Target, (d)CMP kinase: MNILIDGVDASGKSTVAHKLSDKLNMLEVRGSSFELADCTNEELYKHFTKVANLDNAIIQRGIYSNRTYATLYQDYAILSHEQRTTIEDKFKDNTVVIYLTAPEETIINRLEERGDDYVTTDKVSSILGLYKTVMTDAISNSVAVLTYDTSKLSSDEIVEDIIKVIQEPEEHLSDE

Starting minibinder: SRQRRLNYQAMYLYLLRRIRKLEAAGDEDDADELAELKRELQAVKDIYIKEFGEEAFERFAAQ

Computed backbone of the complex, before any changes:
Amino acid sequence: MNILIDGVDASGKSTVAHKLSDKLNMLEVRGSSFELADCTNEELYKHFTKVANLDNAIIQRGIYSNRTYATLYQDYAILSHEQRTTIEDKFKDNTVVIYLTAPEETIINRLEERGDDYVTTDKVSSILGLYKTVMTDAISNSVAVLTYDTSKLSSDEIVEDIIKVIQEPEEHLSDE
Amino acid sequence: SRQRRLNYQAMYLYLLRRIRKLEAAGDEDDADELAELKRELQAVKDIYIKEFGEEAFERFAAQ
């Protein structure tokens, strides 16, 4: 099983990923970055197919990050709808998606405190709106998406809730 | 597959826990979120039953 953690920058992805990796003994992997913007469609699809075929991985950013930023920016490499659906079909069999979000002002304040310039604060509203659309589409395609607001729950509370819901209840050994 | 069933179970449990928490808080500002979560819960239940049958869902839900 894999866990894909996706969401806007400064939503808490790295903190949640590290804590889950430590507790579950899973390998942390970067699934997507802005460096993929210059890929061909074929290179992009091969990359995300390779990521989807991992096992025992905590993956930070994936196809949802790609769709969000490729919709926002011109000349950004994008998957076709069919290619995304094919990768999501794999996710139904091997991946739980964690969508981390927070209110716009929370994200802006966190970005300003970091001095991080990967995402301009004037784009935060658009990025949050696009992520909501992208993740709503994933839920509509029966992908297991767990959504957390990092302004309402601590990273420890989020990690505990994820572990509780992904673990199978202990089966009784005398049930044969 | 086994993992596909576990994924639907995880999503159902997550939604149920979120719904129960919001209902216990009783904050009217959560009404739209609560309605959306309830729609999602029903959608997951329907897909689970379609793929794995009603008896499998009832055993899971009875835990």

The site spans a target strand (Val145 to Tyr148), the loop before it, and neighboring helices bearing Lys92, Asp93, Ile139 and Asp161. Residues named here with numbers above 63 are the target's; the rest are the binder's. All structures and outcomes are computed, not measured. Each step modifies the reference, the best design so far.

Problem 1. In helix 1, Arg5 has no steady contact, while Asn7 hydrogen-bonds to the backbone of Phe91, Lys92 and Thr95. Terminal Gln63 grazes Pro169. What does p.Arg5Leu + p.Asn7Phe + p.Gln63Arg do?

Solution. It scores far below the reference, with no reliable pose. Phenylalanine cannot make those hydrogen bonds, a plausible cause.

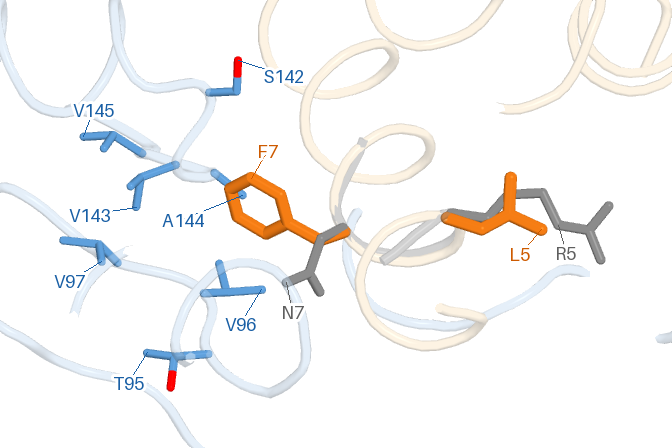
p.Asn7Phe + p.Arg5Leu overlaid on the earlier pose near Thr95 and Ala144, with old side chains gray, new ones orange and target residues blue. Only one of the repeated predictions is pictured each time, with dashes for its possible hydrogen bonds; the discussion ignores those that don't recur across predictions.

Problem 2. Arg4 salt-bridges to Asp93, Ala10 touches Ile166, and Met11 rests on Ile139 and Ala144. How does p.Arg4His + p.Ala10Ile + p.Met11Ala fare?

Solution. It scores about level, so the reference stays. Ile10 adds Val96, Leu146 and Val165, perhaps offsetting the lost salt bridge and Ile139 contact.

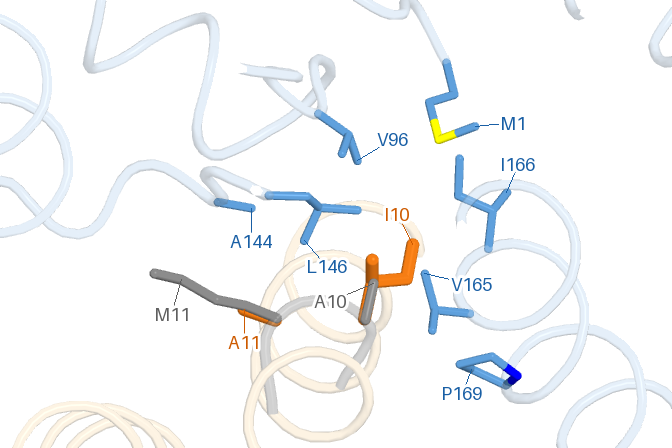
p.Ala10Ile + p.Met11Ala beside Val96, Ala144 and Ile166.

Problem 3. Tyr8 brushes Ser142, Tyr14 lies along the strand, bonding to the Thr147 backbone, and Arg17 pairs with Asp161. What follows from p.Tyr8Gln + p.Tyr14His + p.Arg17Lys?

Solution. This better predicted binder becomes the reference. Gln8 bonds to the Ser142 backbone, while His14 and Lys17 preserve their predecessors' polar links. The added bond may help, though no replacement is tested alone.

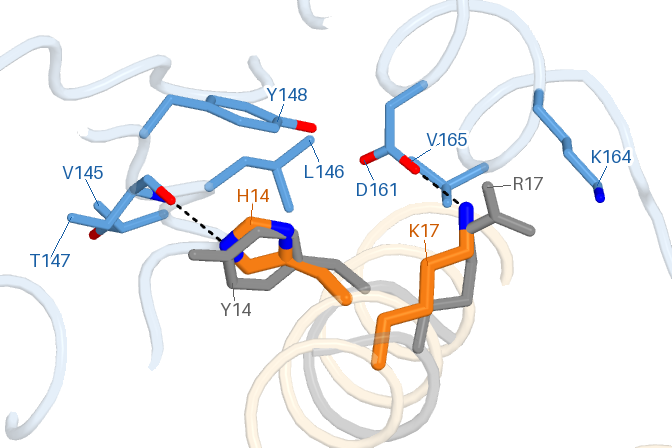
p.Tyr14His + p.Arg17Lys near Thr147 and Asp161.

Problem 4. Asn7 and His14 bond to the backbone of Thr95 and Thr147 respectively, and Lys17 pairs with Asp161. What about p.Asn7Ser + p.His14Asn + p.Lys17Arg?

Solution. The variant scores far lower and cannot be placed confidently. Arginine served at 17 before, so suspicion falls on serine's shorter reach or the missing ring at 14.

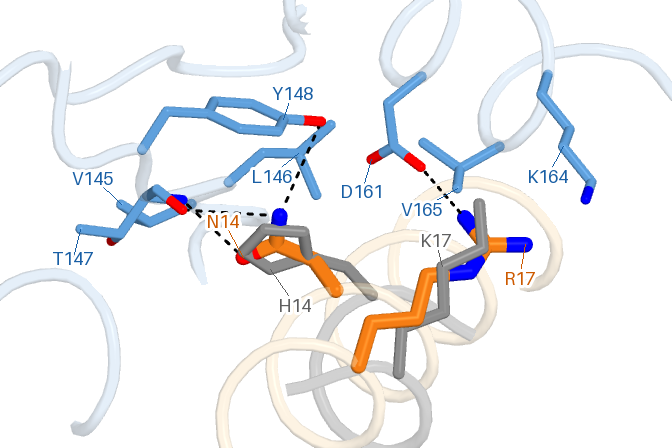
p.His14Asn + p.Lys17Arg near Leu146, Tyr148 and Asp161.

Problem 5. Arg5 now pairs with Glu171, Met11 covers Ile139, Ala144 and Val145, and Asp32 in helix 2 has no steady partner. How does p.Arg5Gln + p.Met11Asn + p.Asp32Glu compare?

Solution. It is predicted to stabilize the complex, and all three replacements carry forward. The pose shifts, and Asn11 bonds to the backbone of Val143 and Val145. Gln5 and Glu32 make no lasting contact, so an amide satisfying exposed backbone is the likeliest explanation.

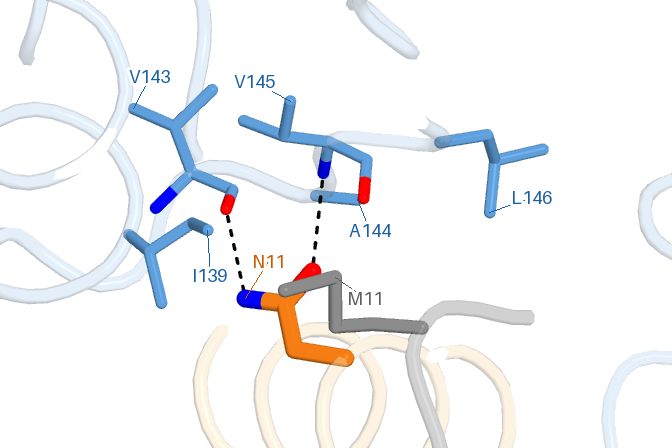
p.Met11Asn among Ile139, Val143 and Val145.

Problem 6. Neither Ala43 nor Lys50 in helix 2 steadily touches the target. What does p.Ala43Met + p.Lys50Arg bring?

Solution. The pair scores above the reference and replaces it. Met43 reaches Thr136, Ile139 and Ser140, probably filling space that alanine left empty. Glu40 gains a bond to Thr136, while Arg50 finds no steady partner.

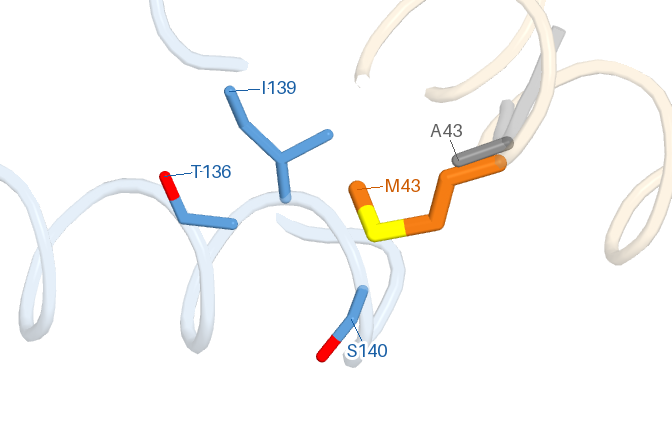
p.Ala43Met facing Thr136, Ile139 and Ser140.

Problem 7. Asn11 and His14 bond to target backbone, and Ile47 sits against Ser140. What is the effect of p.Asn11Ile + p.His14Leu + p.Ile47Thr?

Solution. It is a much poorer predicted binder, in a shifted pose. Ile11 touches Ala144, Leu14 only skims the target, and Thr47 still meets Ser140. Hydrocarbon side chains cannot supply the backbone bonds, which likely matters most.

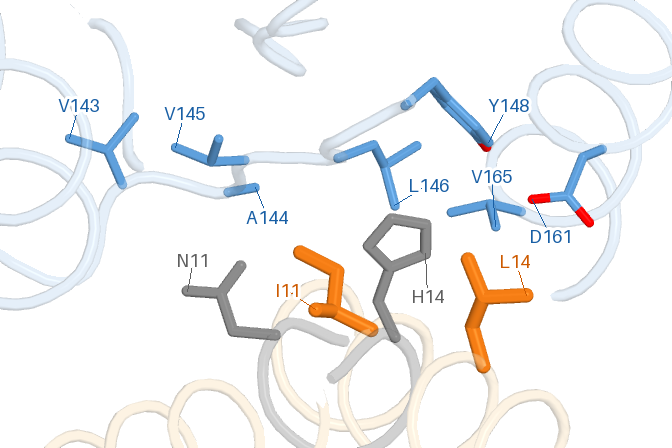
p.His14Leu + p.Asn11Ile along Val143 to Tyr148.

Problem 8. Leu6 leans on Glu170, and Asn7 bonds to the backbone of Lys92 and Ser142. How does p.Leu6Ala + p.Asn7Gln score?

Solution. Far below the reference, with no dependable pose. Glutamine keeps the amide, but its extra carbon may misplace it; trimming Leu6 could also contribute.

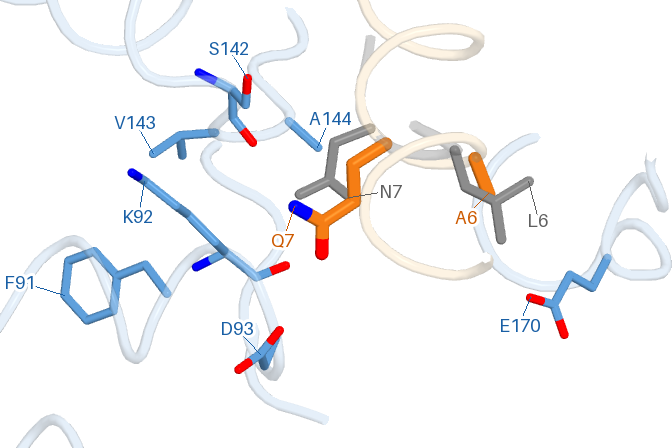
p.Asn7Gln + p.Leu6Ala overlaid on the earlier pose near Lys92, Ser142 and Glu170.

Problem 9. Arg4 touches Ser142 and the like-charged Lys92, and Lys21 grazes Leu153. What comes of p.Arg4Gln + p.Lys21Ile?

Solution. Predicted binding is essentially unchanged, and the reference stands. Gln4 keeps both contacts and Ile21 has none, suggesting that the charge at 4 matters little.

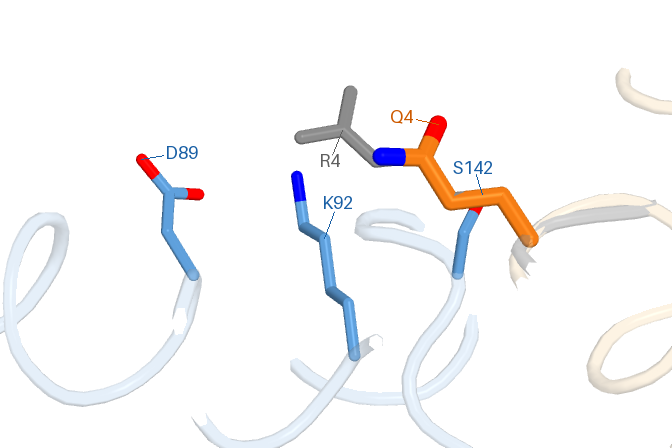
p.Arg4Gln beside Asp89, Lys92 and Ser142.

Problem 10. Gln3 rests on Asp93, while Tyr48 in helix 2 has no steady target contact. What does p.Gln3Leu + p.Tyr48Leu do?

Solution. It is predicted to destabilize the complex severely, leaving no trustworthy pose. Leucine may suit the acidic neighbor poorly, or Tyr48 may support the binder's fold; the contacts do not settle it.

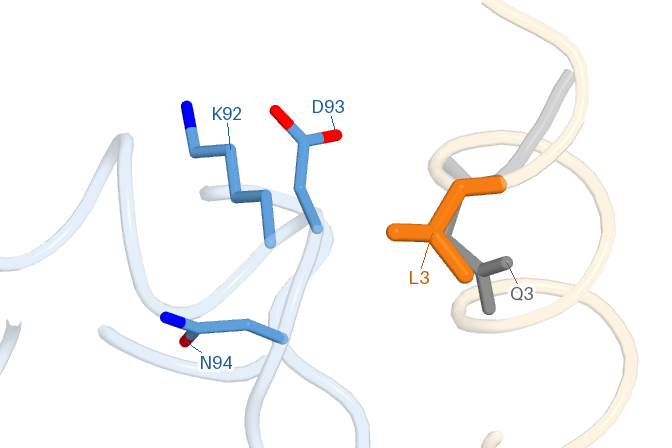
p.Gln3Leu overlaid on the earlier pose near Lys92, Asp93 and Asn94.

Problem 11. Gln5 has no steady partner, Asn11 bonds to the Val143 and Val145 backbone, and Glu40 bonds to Thr136. How does p.Gln5Leu + p.Asn11Met + p.Glu40Thr fare?

Solution. It scores far lower. Leu5 stays free, Met11 covers Ile139, Ala144 and Val145, and Thr40 touches Ile139. Hydrogen bonds vanish at 11 and 40, and Asn7 loses two, which packing apparently cannot repay.

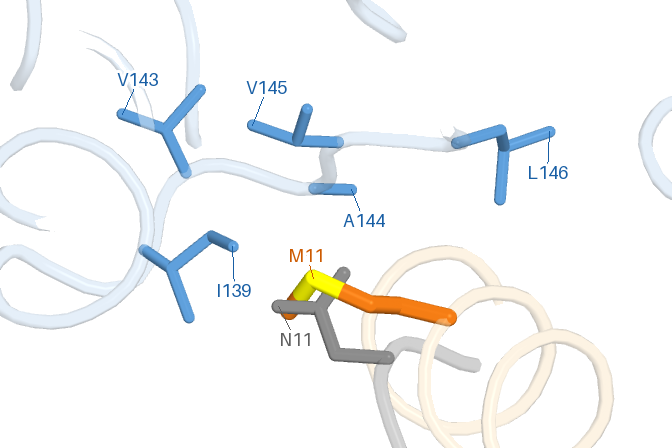
p.Asn11Met against Ile139, Ala144 and Val145.

Problem 12. Arg18 lies on Thr147, and Glu36 salt-bridges to Lys132. What about p.Arg18Tyr + p.Glu36Asp?

Solution. The result is a poorer predicted binder. Tyr18 merely brushes Asp149 and Lys152. Asp36 keeps the bridge, but Glu40 leaves Thr136 for Lys132. Either lost threonine contact could be responsible.

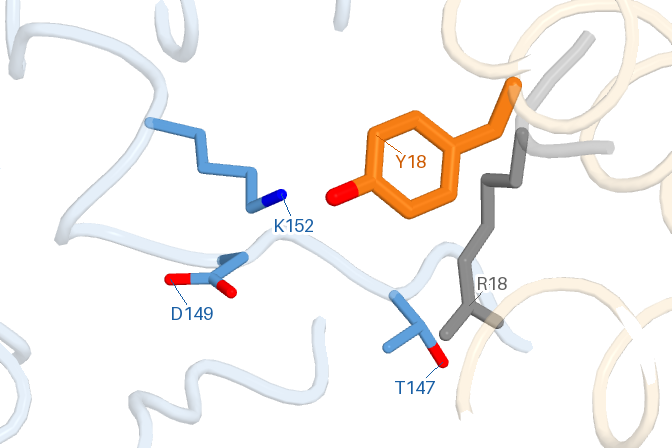
p.Arg18Tyr near Thr147, Asp149 and Lys152.

Problem 13. Arg2 pairs with Glu170, Leu6 leans on it, and Lys21 grazes Leu153. What follows from p.Arg2Pro + p.Leu6Lys + p.Lys21Asn?

Solution. It scores about the same and is not kept. None of the new residues makes steady contact, so the grip on Glu170 seems dispensable. That points toward position 7 in step 8.

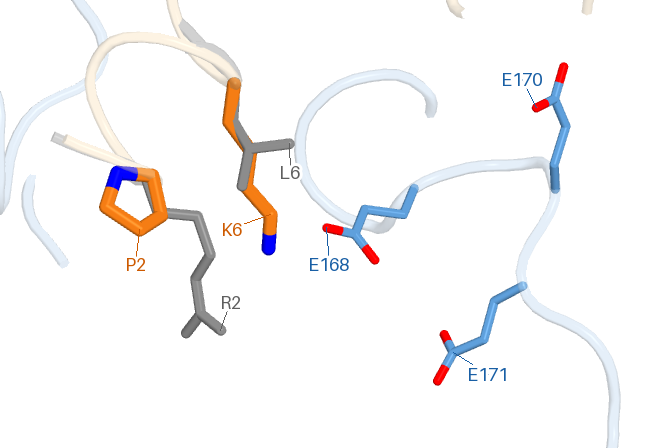
p.Leu6Lys + p.Arg2Pro near Glu168, Glu170 and Glu171.

Problem 14. Gln8 bonds to Ser142 and the Ile139 backbone, and Asn11 to the Val143 and Val145 backbone. How does p.Gln8Tyr + p.Asn11Phe compare?

Solution. A large destabilization is predicted. Tyr8 bonds to the Ser142 backbone and Phe11 packs broadly, but the pose shifts. The rings probably crowd the site while giving up the amides' bonds.

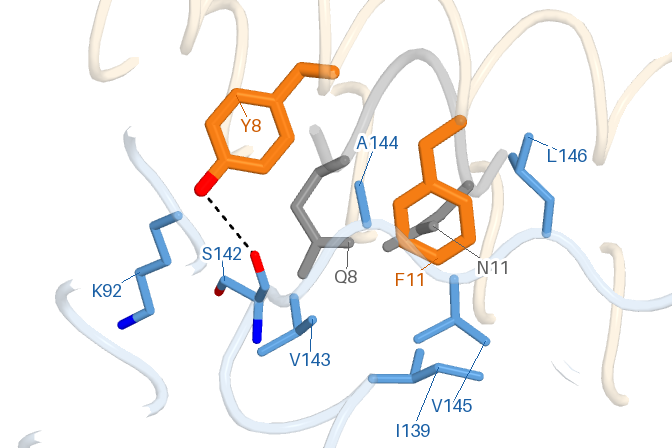
p.Asn11Phe + p.Gln8Tyr around Ile139, Ser142 and Val145.

Problem 15. Asn11 holds its two backbone partners, and Glu40 bonds to Thr136. What is the effect of p.Asn11Gln + p.Glu40Gln?

Solution. It scores below the reference. Gln11 keeps both bonds, but Gln40 hardly reaches Thr136 and Asn7 releases Lys92. The longer amide may nudge helix 1, or the loss at 40 may be the cause.

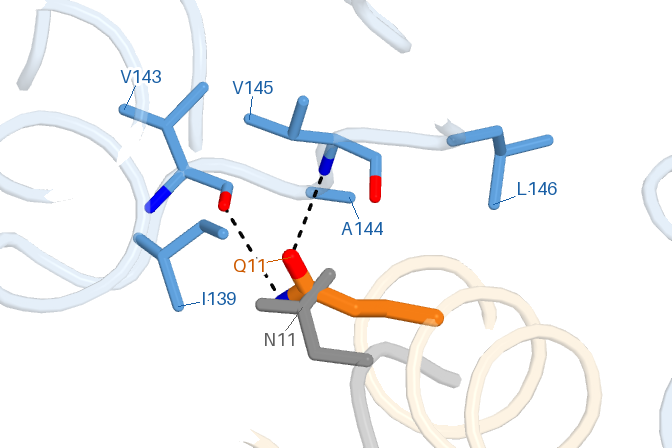
p.Asn11Gln beside Ile139, Val143 and Val145.

Problem 16. Asn11 touches Ile139 and bonds to the Val143 and Val145 backbone, while Leu22 grazes Lys152. What does p.Asn11Asp + p.Leu22Phe do?

Solution. This is a far poorer predicted binder, with no convincing pose. Aspartate has asparagine's shape but cannot donate to a backbone carbonyl and would bury a charge. That is the likely cause, though Phe22 is not excluded.

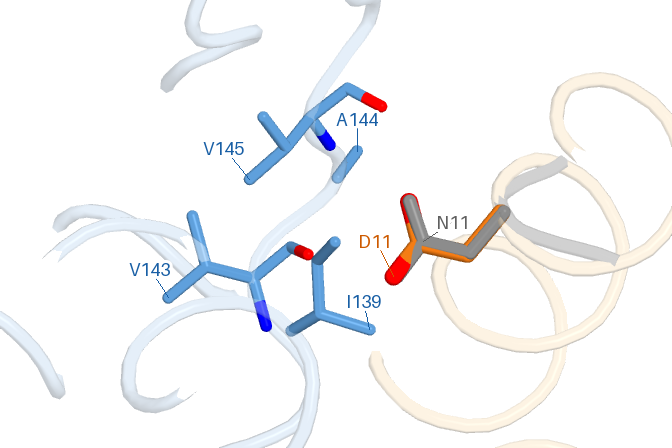
p.Asn11Asp overlaid on the earlier pose near Ile139, Val143 and Val145.

The best design comes from step 6 and carries the replacements of steps 3, 5 and 6. It scores far above the start, with a confidently predicted interface.

Final sequence: SRQRQLNQQANYLHLLKRIRKLEAAGDEDDAEELAELKRELQMVKDIYIREFGEEAFERFAAQ

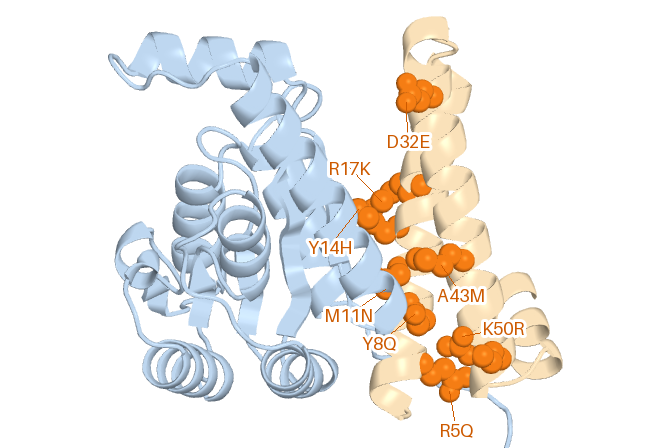
The final complex, target pale blue and binder pale orange, with side chains that differ from the start as orange spheres.

The predictions favor a first helix that hydrogen-bonds to exposed target backbone: short, neutral amides at 7 and 11, glutamine at 8, and a bond-forming ring such as histidine at 14. Lys17 meets Asp161, Arg18 covers Thr147, and Gln3 seems worth keeping. On helix 2 they favor methionine at 43 against Ile139, glutamate at 40 for Thr136, and acids facing Lys132 and Lys152. Positions 2, 4, 6 and 21 appear tolerant.

Because replacements came in groups, these preferences are inferences. The predictions argue against resizing Asn7, placing a hydrophobic, acidic or longer side chain at 11, and trading backbone hydrogen bonds for nonpolar bulk.